Side-chain swaps in a nanobody directed at a bacterial oxidative damage protection protein

The starting design is a 116-residue nanobody (VHH), modelled with all three of its CDR loops against a patch of helices and loops on a bacterial oxidative damage protection protein. Every structure and binding outcome described here is a computer prediction, not a measurement.

Target sequence: MADVTCTRCSTTREGFERPPFPGAIGARVVTEICKDCWGQWLKQQTMLINHYGLNVMDPQARTFLTRNMDAFLFKGGQADDVDTSKQGTITY

Starting nanobody: QLQLVESGGGLVQAGGSMRLSCAASGTIYNTYFGWHRQAPGKQRELVAKIFDDNTDYDDSVKGRFTISRDNTKNTVYLQMNSLKVEDTAVYYCAAVDLGHLGVEYWGQGTQVTVSS

A model of the two together, with the target as the first chain:
């Protein structure tokens, strides 16, 4: 069981031994995200699905959720991060 | 790995009722579920979905079909009332584990045939 210095909460905590999500995001989660912050993402994911009535069998809905996962875990959960991305509109 | 098994299909007369069941091999609390159907010569379409007690339906079945779940039995249901001949299709239970959004789980399907 390896600890990780979580890039989201800046705390060294228990991390994952195996990716909890497939692909590049999952590999990054193994190296950068603690189990606590992943759990917080799962709660946020539930809220997004319910708020927007998402059909997660729809590829567009899965893309939306993946973009939100990336922002939540790796960009401080803020749309107005230091980069000047067009995605930087204030989200509630 | 979640496995889904549908049951409850068969032959029913128009205007009748039928209940489909989808037994899941694991806990369904944090799992998104949908019922889909595929009529002969047509594309598979979403009929009903349920997540965290929120439900939604295709317009063609609103008021006639009800999706529900029983967490103690790890089972999702589709209650179909006022059935029409155009409801004839193979019905599939489908799920997404929220921890693995890229992975869809599908049952083998159950035939529903509505006769006039």
């Amino acid at each position: 069981m390896a600890d990780v210095t979580c890039t989201r909460c800046s705390t060294t905590r228990e991390g994952f031994e195996r990716p909890p999500f497939p692909g590049a995001i999952g590999a990054r989660v193994v190296t950068e995200i603690c189990k606590d912050c992943w759990g917080q993402w799962l709660k946020q994911q539930t809220m997004l699905i319910n708020h927007y009535g998402l059909n997660v069998m729809d590829p567009q809905a899965r893309t939306f959720l993946t973009r939100n996962m990336d922002a939540f875990l790796f960009k401080g959960g803020q749309a107005d991060d230091v980069d000047t991305s067009k995605q930087g509109t204030i989200t509630y | 790995q979640l496995q889904l098994v549908e049951s409850g299909g068969g032959l029913v007369q128009a205007g009748g009722s039928m209940r489909l069941s989808c037994a899941a091999s694991g806990t369904i609390y944090n799992t998104y579920f949908g019922w889909h159907r595929q009529a002969p010569g047509k594309q598979r379409e979403l009929v009903a979905k349920i997540f965290d007690d929120n439900t939604d339906y295709d317009d063609s079945v609103k008021g006639r079909f009800t999706i529900s779940r029983d967490n103690t039995k790890n089972t999702v249901y589709l209650q179909m009332n006022s059935l029409k001949v155009e409801d004839t299709a193979v019905y599939y239970c489908a799920a997404v584990d929220l921890g693995h959004l890229g992975v869809e789980y599908w049952g083998q399907g159950t035939q529903v045939t509505v006769s006039s």

Residues are numbered sequentially along each chain, not by an antibody scheme. In CDR1, Y32 hydrogen bonds to target N55 and lies against N55 and V56. In CDR2, F51 covers the target's helical T46, I49 and N50, while D52 and N54 hydrogen bond to target N50, and K49 to the backbone of target G53 and L54. CDR3 sets V96 on target V56 and M57, L98 on target Q45 and I49, and L101 on target F21 and L65, and its E104 forms a salt bridge with target R62. Each variant is made from the best design so far, called the parent, and compared with it.

The F51->L + L98->Y variant shows essentially unchanged predicted binding, and the starting design remains the parent. Both original side chains lie against target I49, and both replacements offer nonpolar surface, which may be why they are tolerated. The variant cannot be placed reliably on the target, so its own contacts are unknown.

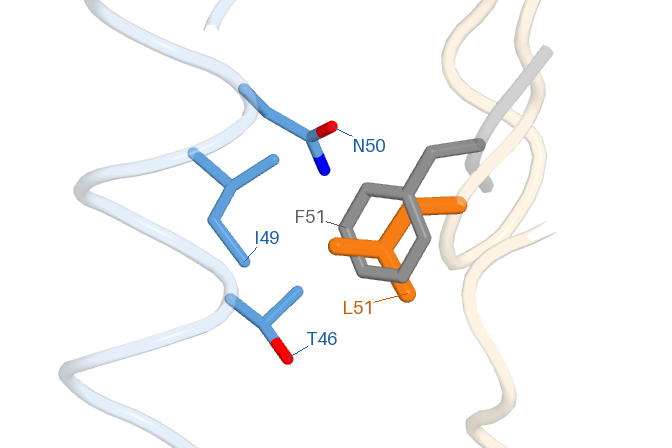
Binder swap F51->L beside target T46, I49 and N50, with the old side chain in gray, the new one in orange and target residues in blue. Dashes in these pictures mark polar contacts in a single prediction; a bond that most other predictions lack is treated as absent in the text.

The Y32->S + F51->D variant's modelled grip on the target is looser than before, and it is set aside. Serine is probably too short to reach target N55 and V56 as tyrosine does, and aspartate brings a charge to where phenylalanine covers target I49. Without a dependable structure, either could be responsible.

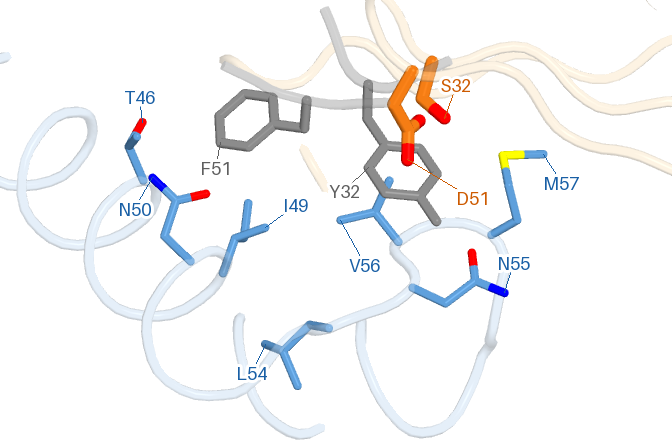
Binder swaps Y32->S + F51->D with target T46, I49, N50, N55 and V56.

Introduced into this binder, F51->P + L101->I is a setback for predicted binding and is not kept. Proline removes the ring lying on the target helix and constrains the CDR2 backbone, while isoleucine reshapes the side chain that meets target F21 and L65. Proline is the more drastic change, but the new contacts are too uncertain to assign blame.

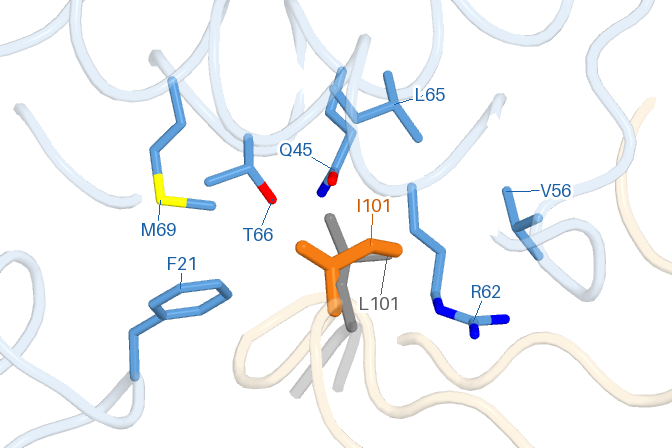
Binder swap L101->I among target F21, R62 and L65.

The F51->K + H100->V variant shows poorer computed binding and is dropped. No clear binding arrangement emerges. Since the parent's H100 only grazes target P20, the likelier cost is exchanging the ring over target T46 and I49 for a flexible, charged lysine.

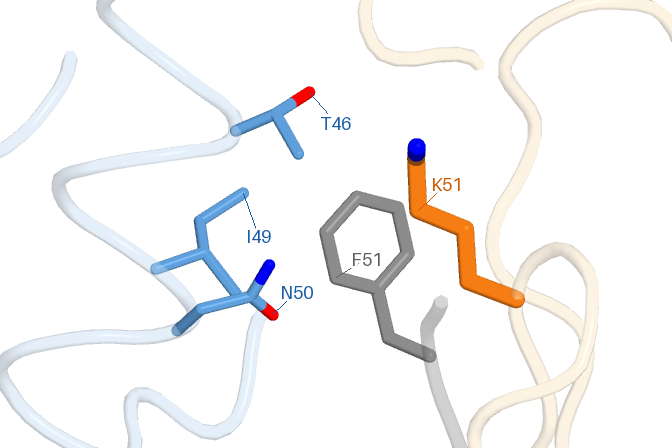
Binder swap F51->K next to target T46, I49 and N50.

The K49->F + V96->T + L98->F variant's grip is predicted to be looser, so the parent stands. Phenylalanine cannot donate lysine's hydrogen bonds to the target backbone, threonine adds a hydroxyl where valine meets the nonpolar target V56 and M57, and a ring at binder position 98 needs more room by target Q45 and I49. These remain chemical inferences, as the variant's placement is unresolved.

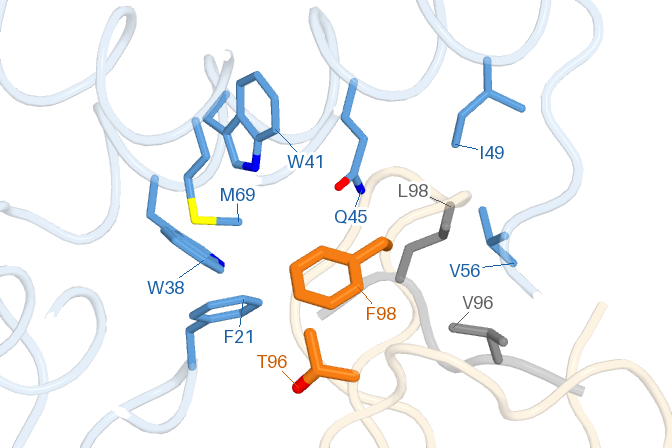
Binder swaps V96->T + L98->F with target Q45, I49 and V56.

In the same parent, N54->A + V103->Y is expected to weaken binding and is not retained. Alanine gives up the side-chain hydrogen bond to target N50, and tyrosine adds bulk at a position with no steady target contact. There is no trustworthy model of the complex to show which matters.

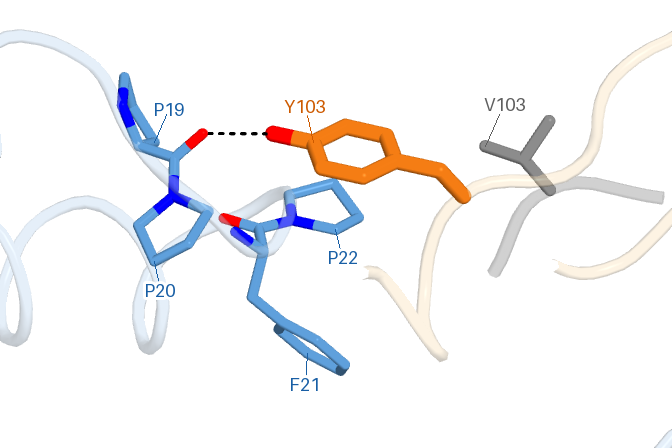
Binder swap V103->Y near target P19, P20, F21 and P22.

The F51->Y + A94->Y variant shows poorer predicted binding and is discarded. One swap adds a hydroxyl to the ring on the target helix, and the other puts a large ring where alanine just brushes target M57. Crowding is plausible, although the variant's geometry is undetermined.

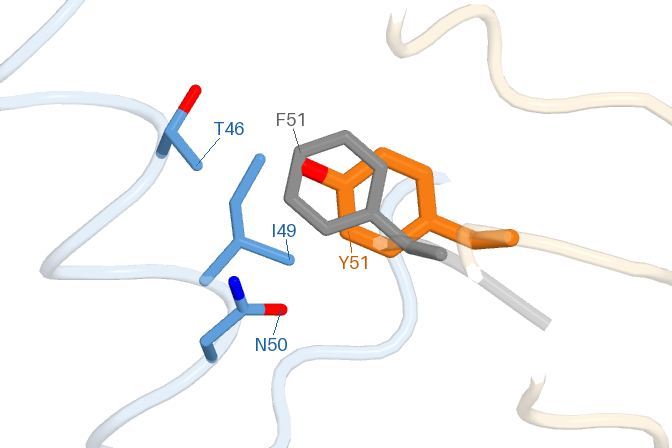
Binder swap F51->Y alongside target T46, I49 and N50.

The F51->H + G99->Y variant's computed hold is looser than the parent's, and neither swap is kept. Histidine makes a more polar cover for target I49. The binder's G99 skims target P20, F21 and W38, where tyrosine might lack room or alter the bend of CDR3, but no reliable structure confirms this.

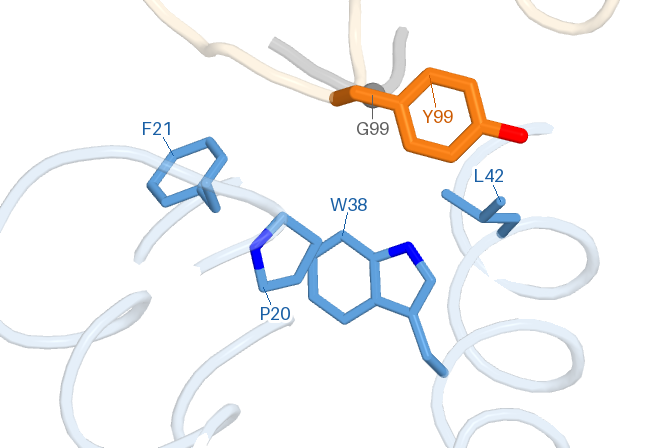
Binder swap G99->Y with target P20, F21, W38 and L42.

Introduced together, Y32->W + H100->A is a roughly neutral change for predicted binding, leaving the parent in place. The new contacts cannot be read with confidence. Tryptophan retains an aromatic face and a hydrogen-bond donor, so it may stand in for tyrosine at target N55 and V56, while the binder's H100 has little contact to lose.

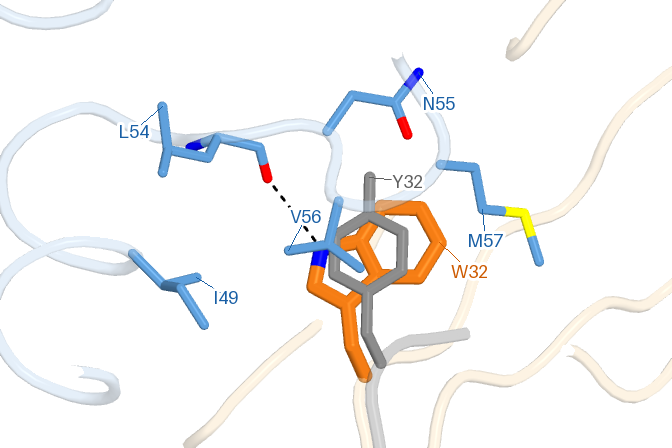
Binder swap Y32->W beside target I49, N55, V56 and M57.

The K49->P + V96->L variant shows weaker modelled binding and goes no further. Proline cannot reproduce lysine's bonds to the backbone of target G53 and L54, and leucine may fit less neatly than valine against target V56 and M57. How this variant sits is unclear, so both explanations are tentative.

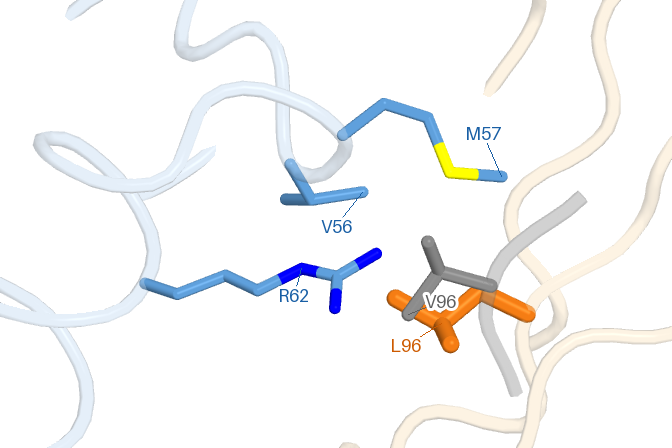
Binder swap V96->L with target V56, M57 and R62.

The K49->Q + L101->V variant's predicted grip is looser than before, and the parent is retained. Glutamine loses lysine's charge but can still donate a hydrogen bond, whereas valine shortens the side chain reaching target F21 and L65. Lost reach is a reasonable guess in the absence of a settled structure.

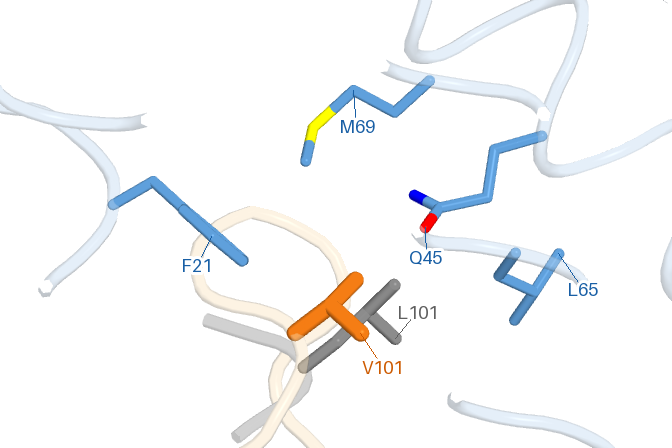
Binder swap L101->V among target F21, Q45, L65 and M69.

Placed in this binder, Y32->H + H100->V is a setback for computed binding and is left behind. Histidine is shorter than tyrosine and may miss its hydrogen bond to target N55. The complex is poorly defined, however, and valine at binder position 100, near target P20, could also contribute.

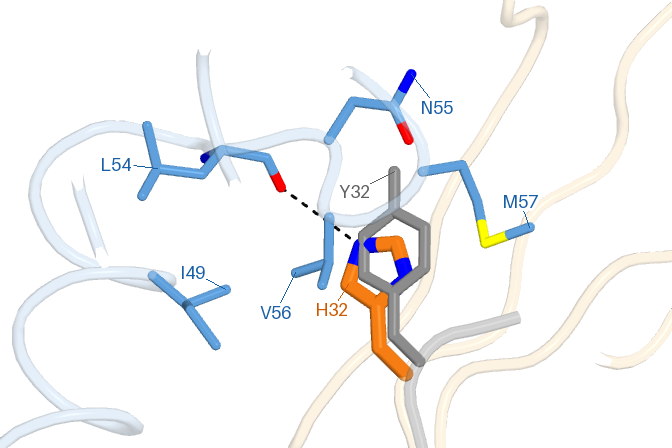
Binder swap Y32->H next to target I49, N55, V56 and M57.

The Y29->D + N54->G variant shows better predicted binding and becomes the parent. Binder position 29 has no steady target contact before or after. Glycine gives up asparagine's hydrogen bond to target N50, but the backbone of binder F51 now bonds to that residue. The binder's Y32 also gains a hydrogen bond to the backbone of target V56 and rests against target M57. Glycine's flexibility may let CDR2 settle differently, though the two swaps cannot be credited separately.

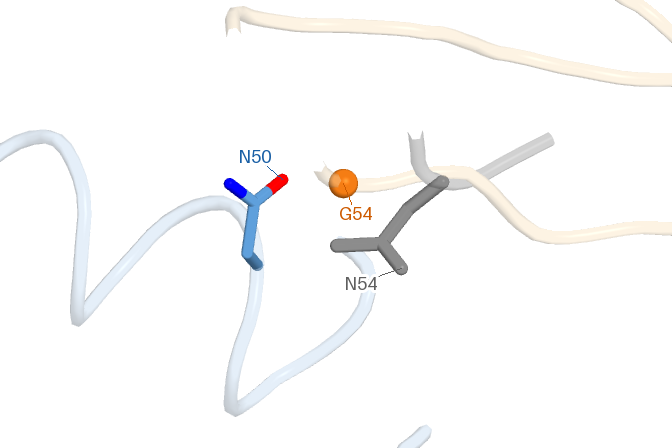
Binder swap N54->G beside target N50.

The K49->Q + H100->D variant's modelled grip is tighter than its parent's, and both swaps are carried forward. In the parent, K49 lies against target G53 and L54 and bonds to the backbone of G53; glutamine bonds to the backbone of L54 instead. Aspartate rests on target P22, as histidine does in this parent. A neutral amide suits a backbone partner, but these modest contact changes do not clearly explain the gain. The earlier loss with K49->Q suggests that its companion swap or the parent matters.

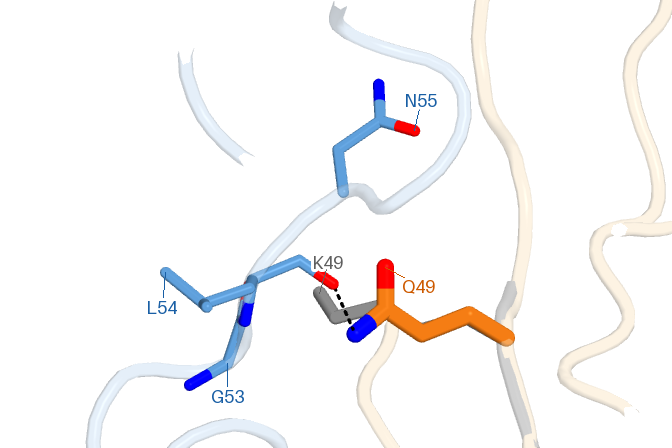
Binder swap K49->Q with target G53, L54 and N55.

Introduced into this parent, D56->T + G99->I + G102->N is a large setback for predicted binding and is rejected. Threonine and isoleucine turn glancing contacts with target G53 and P20, respectively, into closer packing, and asparagine just reaches target R62. Further contacts form with target I49, Q45 and F21. However, binder Y32 loses its bond to the backbone of target V56 and its packing against N55 and M57. The added bulk may shift the binder away from that target loop, at a cost the new contacts do not repay.

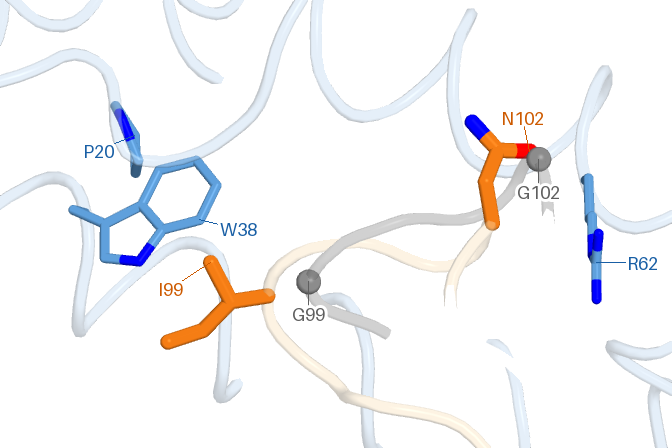
Binder swaps G99->I + G102->N near target P20, W38 and R62.

The Y32->F + F51->L variant shows far poorer computed binding, so the parent stays. Leucine preserves the packing on target T46 and I49 and the bond from the binder backbone to target N50. Phenylalanine at binder position 32 lies against target I49, N55 and V56, but without a hydroxyl it loses the hydrogen bonds to N55 and the V56 backbone. Its contact with target M57 also goes, as does the packing of binder L98 on target Q45. The missing hydroxyl is the likeliest cause, especially as F51->L appeared earlier in a neutral variant.

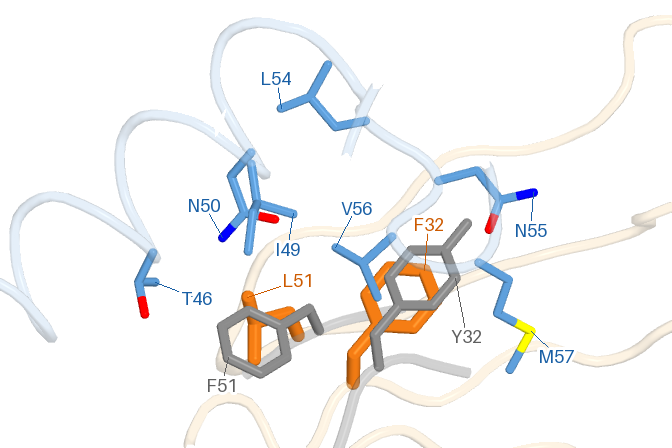
Binder swaps Y32->F + F51->L with target T46, I49, N50, N55, V56 and M57.

The F51->L + L101->I + G102->D variant's grip is predicted to be tighter, and all three swaps are kept. Leucine again preserves phenylalanine's contacts. Isoleucine trades target F21 for L65, while still touching target R62 and bonding to it through the binder backbone. Aspartate only grazes that arginine, though their opposite charges may help. Elsewhere, the backbone of binder L98 bonds to target Q45, binder D100 meets target F21, and binder A94 leaves target M57. Binder Y32 exchanges packing on target N55 and M57 for I49 but keeps its bond to the V56 backbone, which sets this variant apart from the two large setbacks. No single swap can be given the credit.

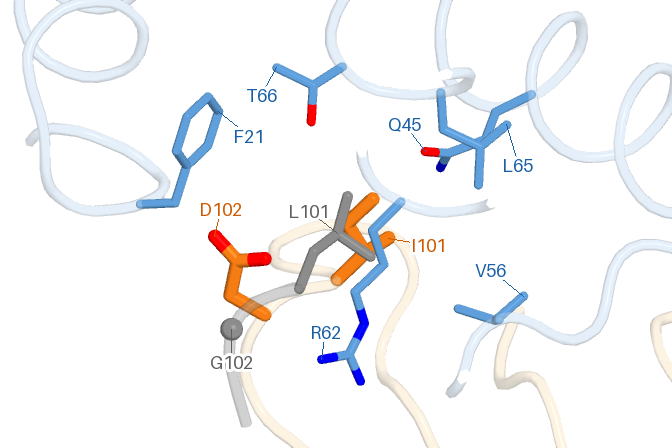
Binder swaps L101->I + G102->D among target F21, R62, L65 and T66.

This last variant is the best design overall, carrying Y29->D + K49->Q + F51->L + N54->G + H100->D + L101->I + G102->D. Its predicted binding is far better than that of the starting design, and its modelled interface is moderately confident.

Final nanobody: QLQLVESGGGLVQAGGSMRLSCAASGTIDNTYFGWHRQAPGKQRELVAQILDDGTDYDDSVKGRFTISRDNTKNTVYLQMNSLKVEDTAVYYCAAVDLGDIDVEYWGQGTQVTVSS

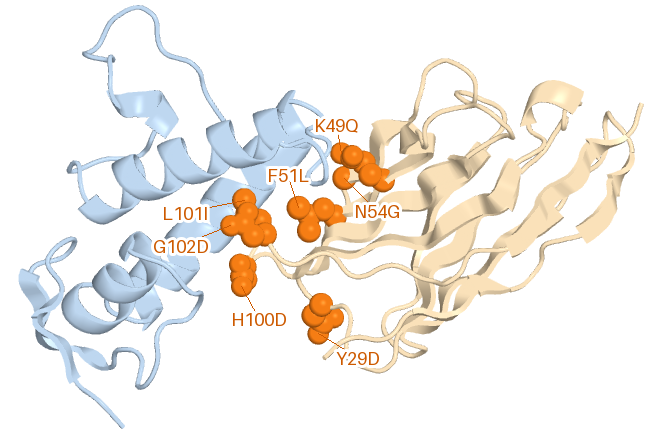
The whole final complex, with the target in pale blue, the binder in pale orange and the side chains that differ from the start as orange spheres.

The predictions favor a binder that holds the target loop from L54 to M57 through both backbone hydrogen bonds and nonpolar packing. Binder position 32 appears to need a large aromatic side chain with a hydrogen-bond donor: tyrosine serves, tryptophan seems tolerated, and variants with serine, histidine or phenylalanine all fare worse. Position 49 suits a donor such as glutamine that can reach the backbone of target L54. Binder V96 covers target V56 and M57, with framework H36 and W106 also against M57 and framework L46 against target N55.

Along the target helices, the predictions favor leucine or phenylalanine at binder position 51 over target T46 and I49, leucine at 98 beside target I49, and isoleucine at 101 against target R62 and L65, each supported by a hydrogen bond from the binder backbone. An acidic E104 pairs with target R62. Glycine at binder position 54 and aspartates at 29, 100 and 102 accompany the gains, although none is tested alone. With the same caution, the predictions argue against charged or more polar residues at binder position 51, proline at 49 or 51, and bulk in place of G99. They weigh most heavily against changes that cost binder Y32 its hydrogen bond to the backbone of target V56.